# Side-chain replacements in a nanobody against a MarR family regulator

The target was a DNA-binding MarR family transcriptional regulator from Comamonadaceae. The site was a largely helical surface with both hydrophobic and charged side chains.

Target sequence: MPTPPAPHAADAAGPERPACTYTTAHQLARLVRQHYDAELGAIGLRATQYRLLVEILAHGPVRPCDLAERMSLSPSTLTRNLKPLIAAGWVDLGPGLDGRTRSVCITAAGRSKCAEGRPRWSLAQAKVHRLIGSRQVGALHALVGQCLTSISAAAE

Starting nanobody (VHH): QVQLVESGGGLVQAGGSLRLSCAASRSIPTPFLMGWYRQAPGKQRELVADIAIGGSTAYADSVKGRFTIARDNAKNTAYLQMNSLKPEDTAVYYCNADLDGYVPNELWGQGTQVTVSS

The two are predicted to dock like this:
């Protein structure tokens, strides 16, 4: 009589369950941002503030609604994020070209702040790429890009 | 190795015009920011004008209304139209491109002399 096949081995102590996609993406984003915030903190910025200043430099003068759309932010989130930049004198919110709408533009001080932030952002990015590994960063960017395309298409 | 190449400089009488052009020596990514700086003898290099990838411009106060910057993103070329030139505009003009708006990644030209005679 043939010997019965051996049972398939079950993992004795594998992972308890697959990680939640939301939690996993959030944890990575938070840890990555901490490195950028640490470098930018030396010049009084957070990563989100530097990113917003750079986008205003590139596309201003621009309506707040158009800027929010470009950055994939809700209008209320954009308004909240602009407030400290206006208070610091880096950004102006004034009349648009047609006089009816408001327009966001960068000031001379804001342009100087962007220039201060560039080497800091570069140091943070280099550290993150070293910690993860440049090859794995490339793979991560490609996979995240594919995911963003799929999720954005479904929301339409 | 990529370098920016300026053209269009030279000698011109006061009140005259020149048009500077700047292009890369080989293919580059569309720059985040392109612009012109100038340096006169004994002075610090100063921004003249720049233009961002989205079309936003900035000008030095001394050139507003006389100089116009433009870019052609398909050719990655920047242009500086300089009208109503004055002797104080005499300087070496340097093209600059910032390839990435978030990190330093700049290209510079070797400079072109602009001389405005009385």

All structures and outcomes were computed predictions, not laboratory measurements. Numbering is sequential along each chain rather than by an antibody scheme, and residues are the binder's unless assigned to the target.

Initially, D50 and D98 formed salt bridges with target R111 and R118, respectively. F32 covered target V54, L57 and A58, S56 hydrogen-bonded to target backbone, and residues 102–104 lay against the helices. Each variant was built on and compared with the best design so far, the template.

## 1. I53→Y, G54→K, G55→S

These CDR2 replacements decreased predicted affinity. The original residues had only grazed target A58 or H59, yet the variant could not be placed reliably. The turn may have needed glycine's small size or flexibility.

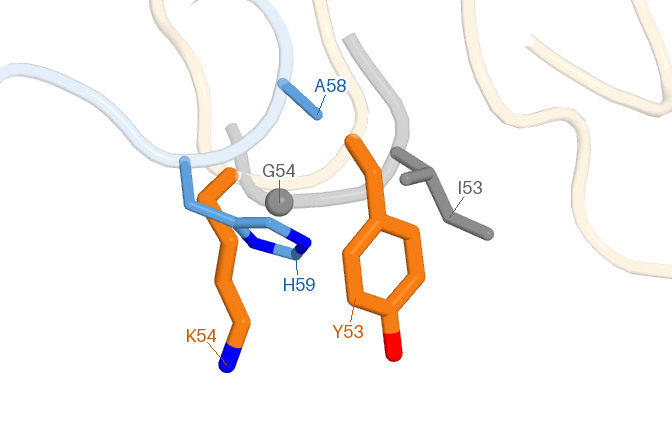
G54→K and I53→Y near target A58 and H59, with old side chains gray, new ones orange and target residues blue. Throughout, dashed lines are the polar contacts of just the one model drawn; the text goes by what most predictions agree on, which may be fewer bonds.

## 2. D50→Y, I53→S, P104→S

The predicted effect was about neutral, and the template was kept. The binder adopted a different pose, with Y50 meeting target E116, P119 and R120 instead of R111, while S104 lost proline's packing. The new contacts may have offset the losses.

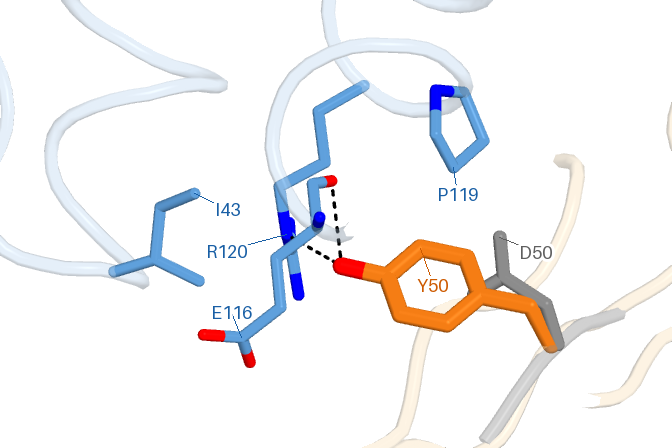
D50→Y near target E116, P119 and R120, with the old binder superposed on the new pose.

## 3. A52→I, G54→Q, D98→Y

This variant was far inferior by the score. No dependable pose emerged. Tyrosine removed the charge paired with target R118, and the larger CDR2 residues may have crowded target A58.

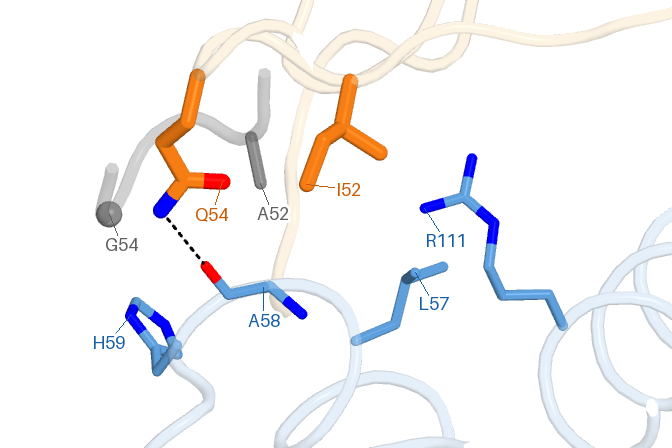
A52→I and G54→Q near target L57, A58 and H59.

## 4. S56→N

Predicted affinity increased, and N56 entered the template. Serine had hydrogen-bonded to the backbone of target L57 and G60. Asparagine kept the first bond and rested against target G60, so its larger amide perhaps fitted this helix end more closely.

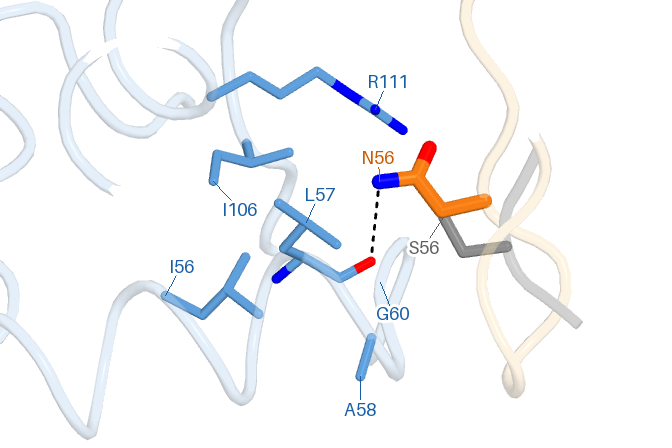
S56→N near target L57 and G60.

## 5. A52→W, A58→W, G101→D, V103→L

The predicted effect was strongly negative. Alanines 52 and 58 had sat against target A58 and R111, G101 had bonded through its backbone to target R118, and V103 had touched target W121 and S122. Added bulk was a plausible cause, but the variant's placement was too uncertain to tell.

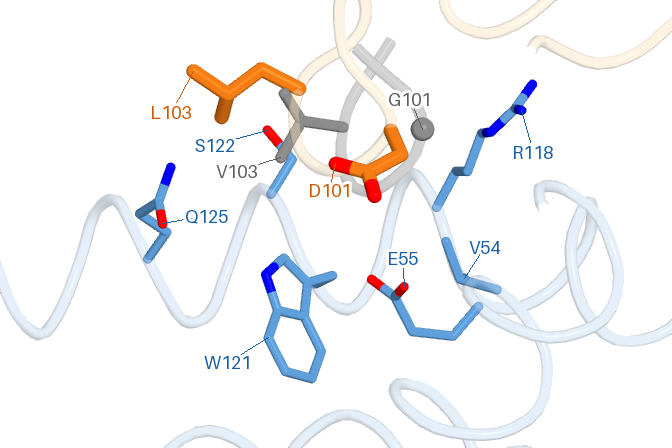
V103→L and G101→D, superposed on the template's pose, near target R118, W121 and S122.

## 6. F32→N, I53→Y, G54→K, Y102→L

Predicted affinity decreased sharply, and no reliable complex was obtained. Two aromatic rings flanking target V54 were removed, along with Y102's hydrogen bond to target E55. Lysine may also have disturbed the backbone bond between G54 and target A58.

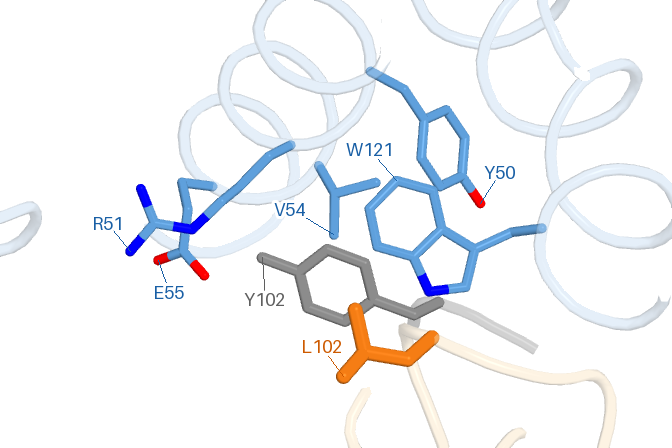
Y102→L, superposed on the template's pose, near target R51, V54, E55 and W121.

## 7. A52→E, G101→K, V103→I

By the score, this combination was markedly inferior. Its pose was unresolved. Glutamate may have been costly to bury where alanine had met target A58, although changes beside target R118 and W121 accompanied it.

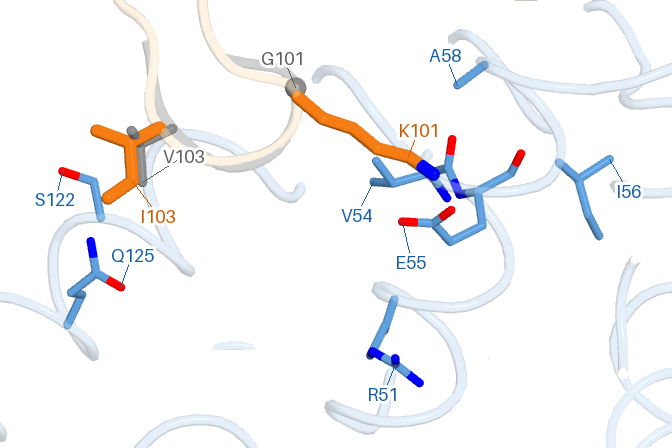
V103→I and G101→K, superposed on the template's pose, near target E55 and S122.

## 8. I28→T, T30→I, A58→Y

The predicted effect was positive, and all three replacements were carried forward. Positions 28 and 30 made no consistent contact before or after. Y58, like alanine, lay against target R111; its ring probably offered the arginine more surface, though this was not tested alone.

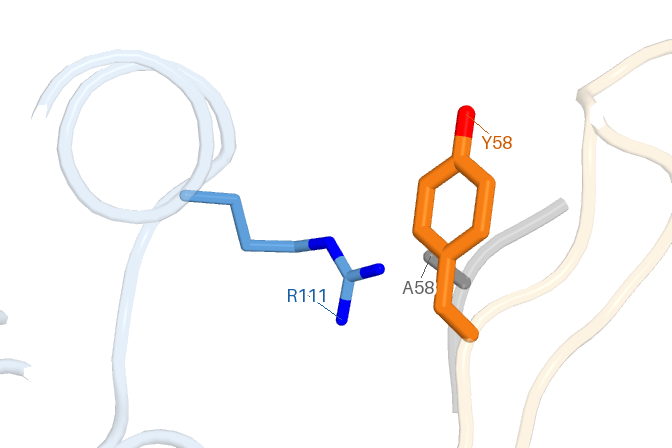
A58→Y beside target R111.

## 9. F32→Y, A52→T, G101→M, V103→P

A large decrease in predicted affinity followed. Y32 kept only target A58, and P103 traded target W121 and S122 for Q125. T52 preserved alanine's contacts and M101 reached target V54, but N56 and Y102 each lost a hydrogen bond. Losses across all three loops suggested a shifted fit, possibly from proline constraining CDR3.

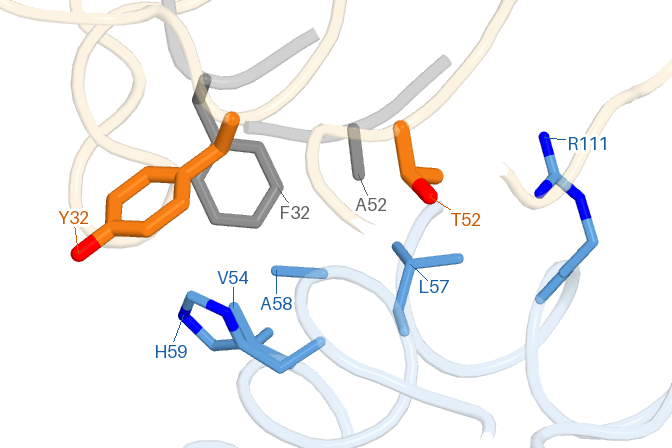
F32→Y and A52→T near target V54, L57 and A58.

## 10. L33→I, Y58→N, G101→K

The variant scored as far inferior. K101 gained a salt bridge to target E55, but I33 withdrew from target L57, N58 offered target R111 no ring, and contacts with target Y50, G60 and W121 were lost. These losses apparently outweighed the new charge pair.

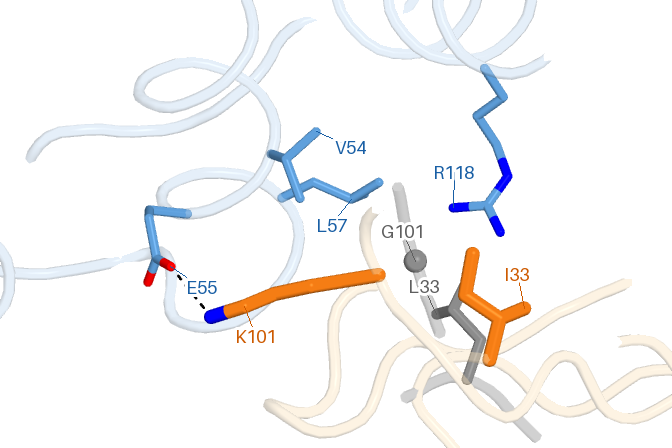
G101→K and L33→I near target E55, L57 and R118.

## 11. D50→E, I53→S, N56→F, G101→K

Predicted affinity increased, and this variant became the template. E50 kept the salt bridge to target R111, and S53 added a hydrogen bond to the backbone of target A58. F56 exchanged a hydrogen bond for broader packing against target L57, I106, T107 and R111, a partly hydrophobic patch suited to a ring.

Where glycine had made little contact, K101 lay across target V54 and A58, paired with target E55 and hydrogen-bonded to target H59 and R118. Y102 lost touch with target Y50. No single replacement could be credited.

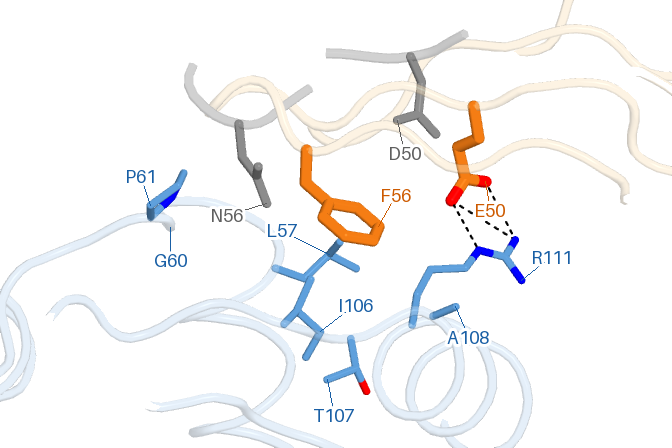
N56→F and D50→E near target L57, I106, T107 and R111.

## 12. F32→Y, E50→H, F56→L, Y58→R

These replacements had a strongly negative predicted effect and left the pose uncertain. An acid and two rings had surrounded target R111. All three were removed, and R58 may have added charge repulsion.

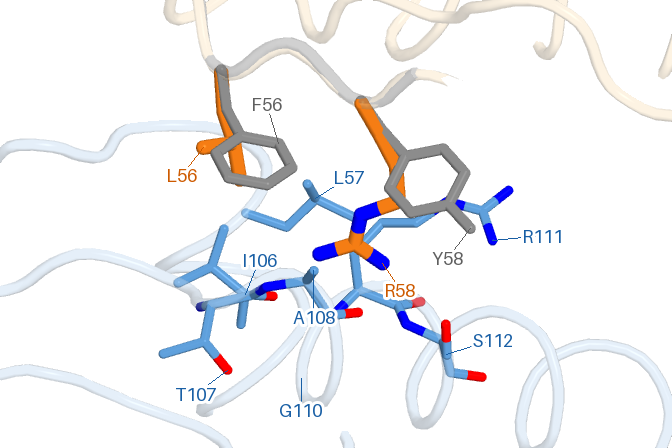
F56→L and Y58→R, superposed on the template's pose, near target L57, I106 and R111.

## 13. E50→D, S53→I, F56→S, V103→I

The result was inferior by the score. D50 still paired with target R111, S56 regained its bonds to target backbone, and I103 met target S122 and Q125. These seemingly did not repay the loss of F56's packing and S53's hydrogen bond.

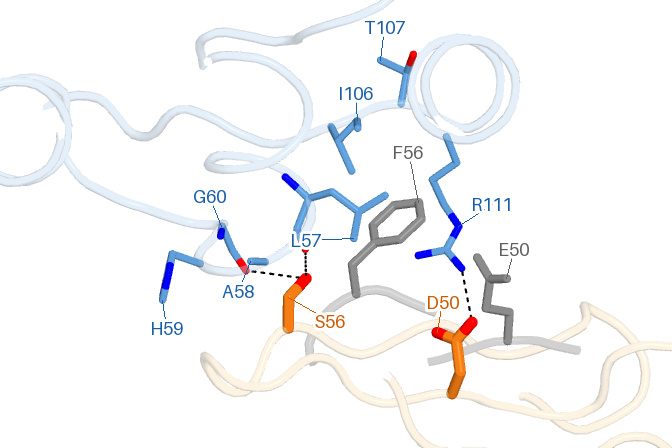
F56→S and E50→D near target L57, G60 and R111.

## 14. F32→Y

Predicted affinity was essentially unchanged, and F32 was retained. Tyrosine covered target V54, L57 and A58 as before, losing only target R118. This tolerance suggested that the accompanying replacements drove the declines in variants 9 and 12.

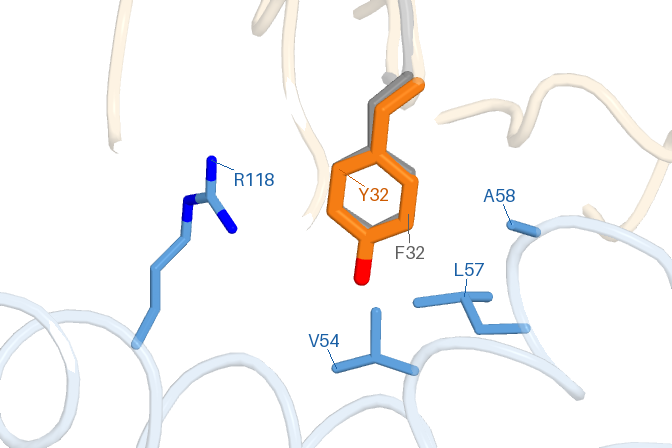
F32→Y near target V54, L57, A58 and R118.

## 15. E50→V

This single replacement greatly decreased predicted affinity, leaving no trustworthy pose. Valine could not form the salt bridge to target R111, which evidently anchored this orientation. The tyrosine tolerated here in variant 2 had come with a different pose.

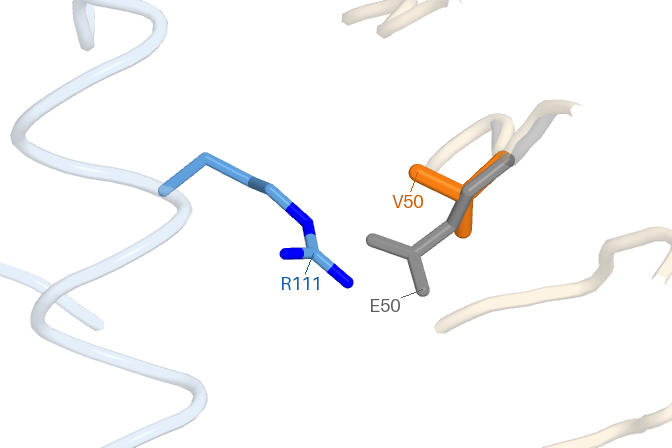
E50→V, superposed on the template's pose, beside target R111.

## 16. F32→I, S53→G, D98→N, D100→N

The predicted effect was negative and large, with no reliable placement. D98 had paired with target R118, and D100 had bonded to it through the backbone, so neutralizing both probably weakened the attraction. Loss of the F32 ring and S53 hydroxyl may have contributed.

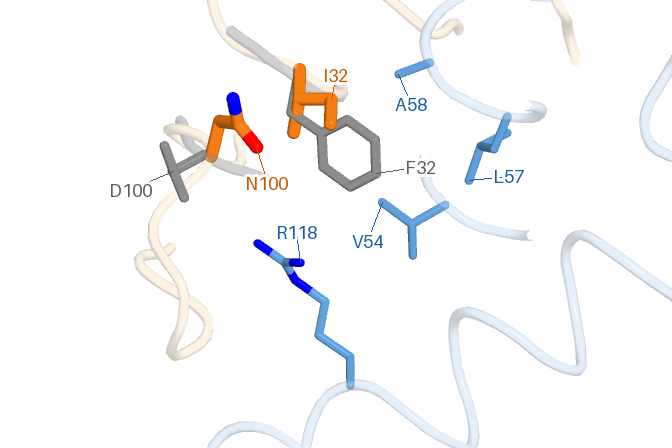
F32→I and D100→N, superposed on the template's pose, near target V54, L57 and R118.

## 17. L99→I

The variant was about equivalent by the score and was not adopted. Neither side chain held a contact with the target, consistent with a neutral exchange of similar residues.

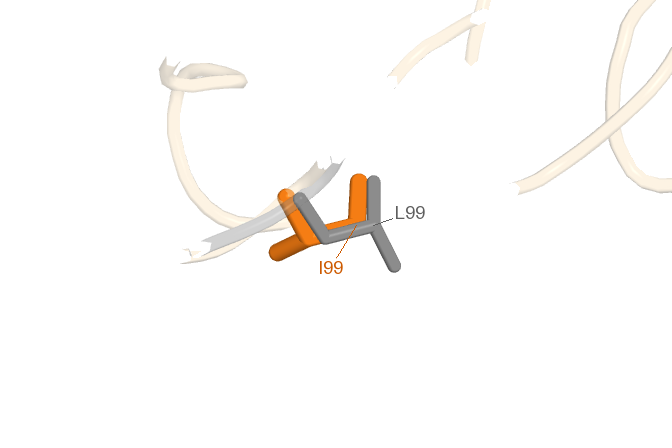
L99→I, with no target residue close enough to draw.

## Final design and interface preferences

Variant 11 was the best overall, far superior to the start by the score. It carried I28→T, T30→I, D50→E, I53→S, S56→F, A58→Y and G101→K.

Final sequence: QVQLVESGGGLVQAGGSLRLSCAASRSTPIPFLMGWYRQAPGKQRELVAEIASGGFTYYADSVKGRFTIARDNAKNTAYLQMNSLKPEDTAVYYCNADLDKYVPNELWGQGTQVTVSS

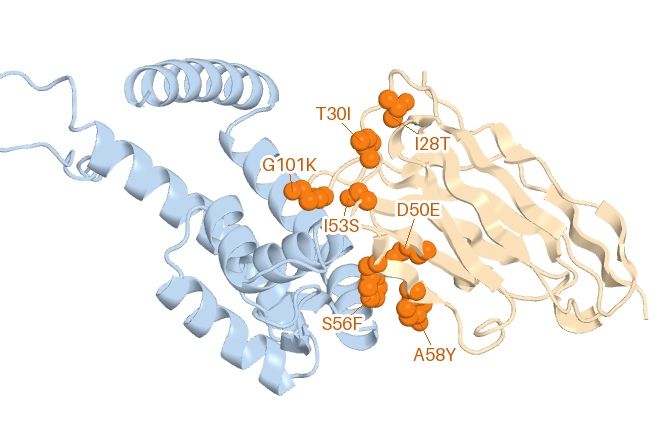
The final complex, with the target pale blue, the binder pale orange and side chains differing from the start as orange spheres.

The predictions favored complementary charges: acids at binder positions 50 and 98 for target R111 and R118, and lysine at 101 for target E55, although that lysine appeared in only one improved combination. They also favored aromatic packing, with phenylalanine or tyrosine at 32 over target V54, L57 and A58, rings at 56 and 58 around target R111, and tyrosine at 102 against target R51, V54 and W121. Small residues at 52–54 suited the close approach to target L57 and A58.

In this pose, the clearest change to avoid was removing the acid at 50. Evidence from combined replacements also argued against enlarging 52 or 54, neutralizing 98, or stripping the interface of its aromatic rings.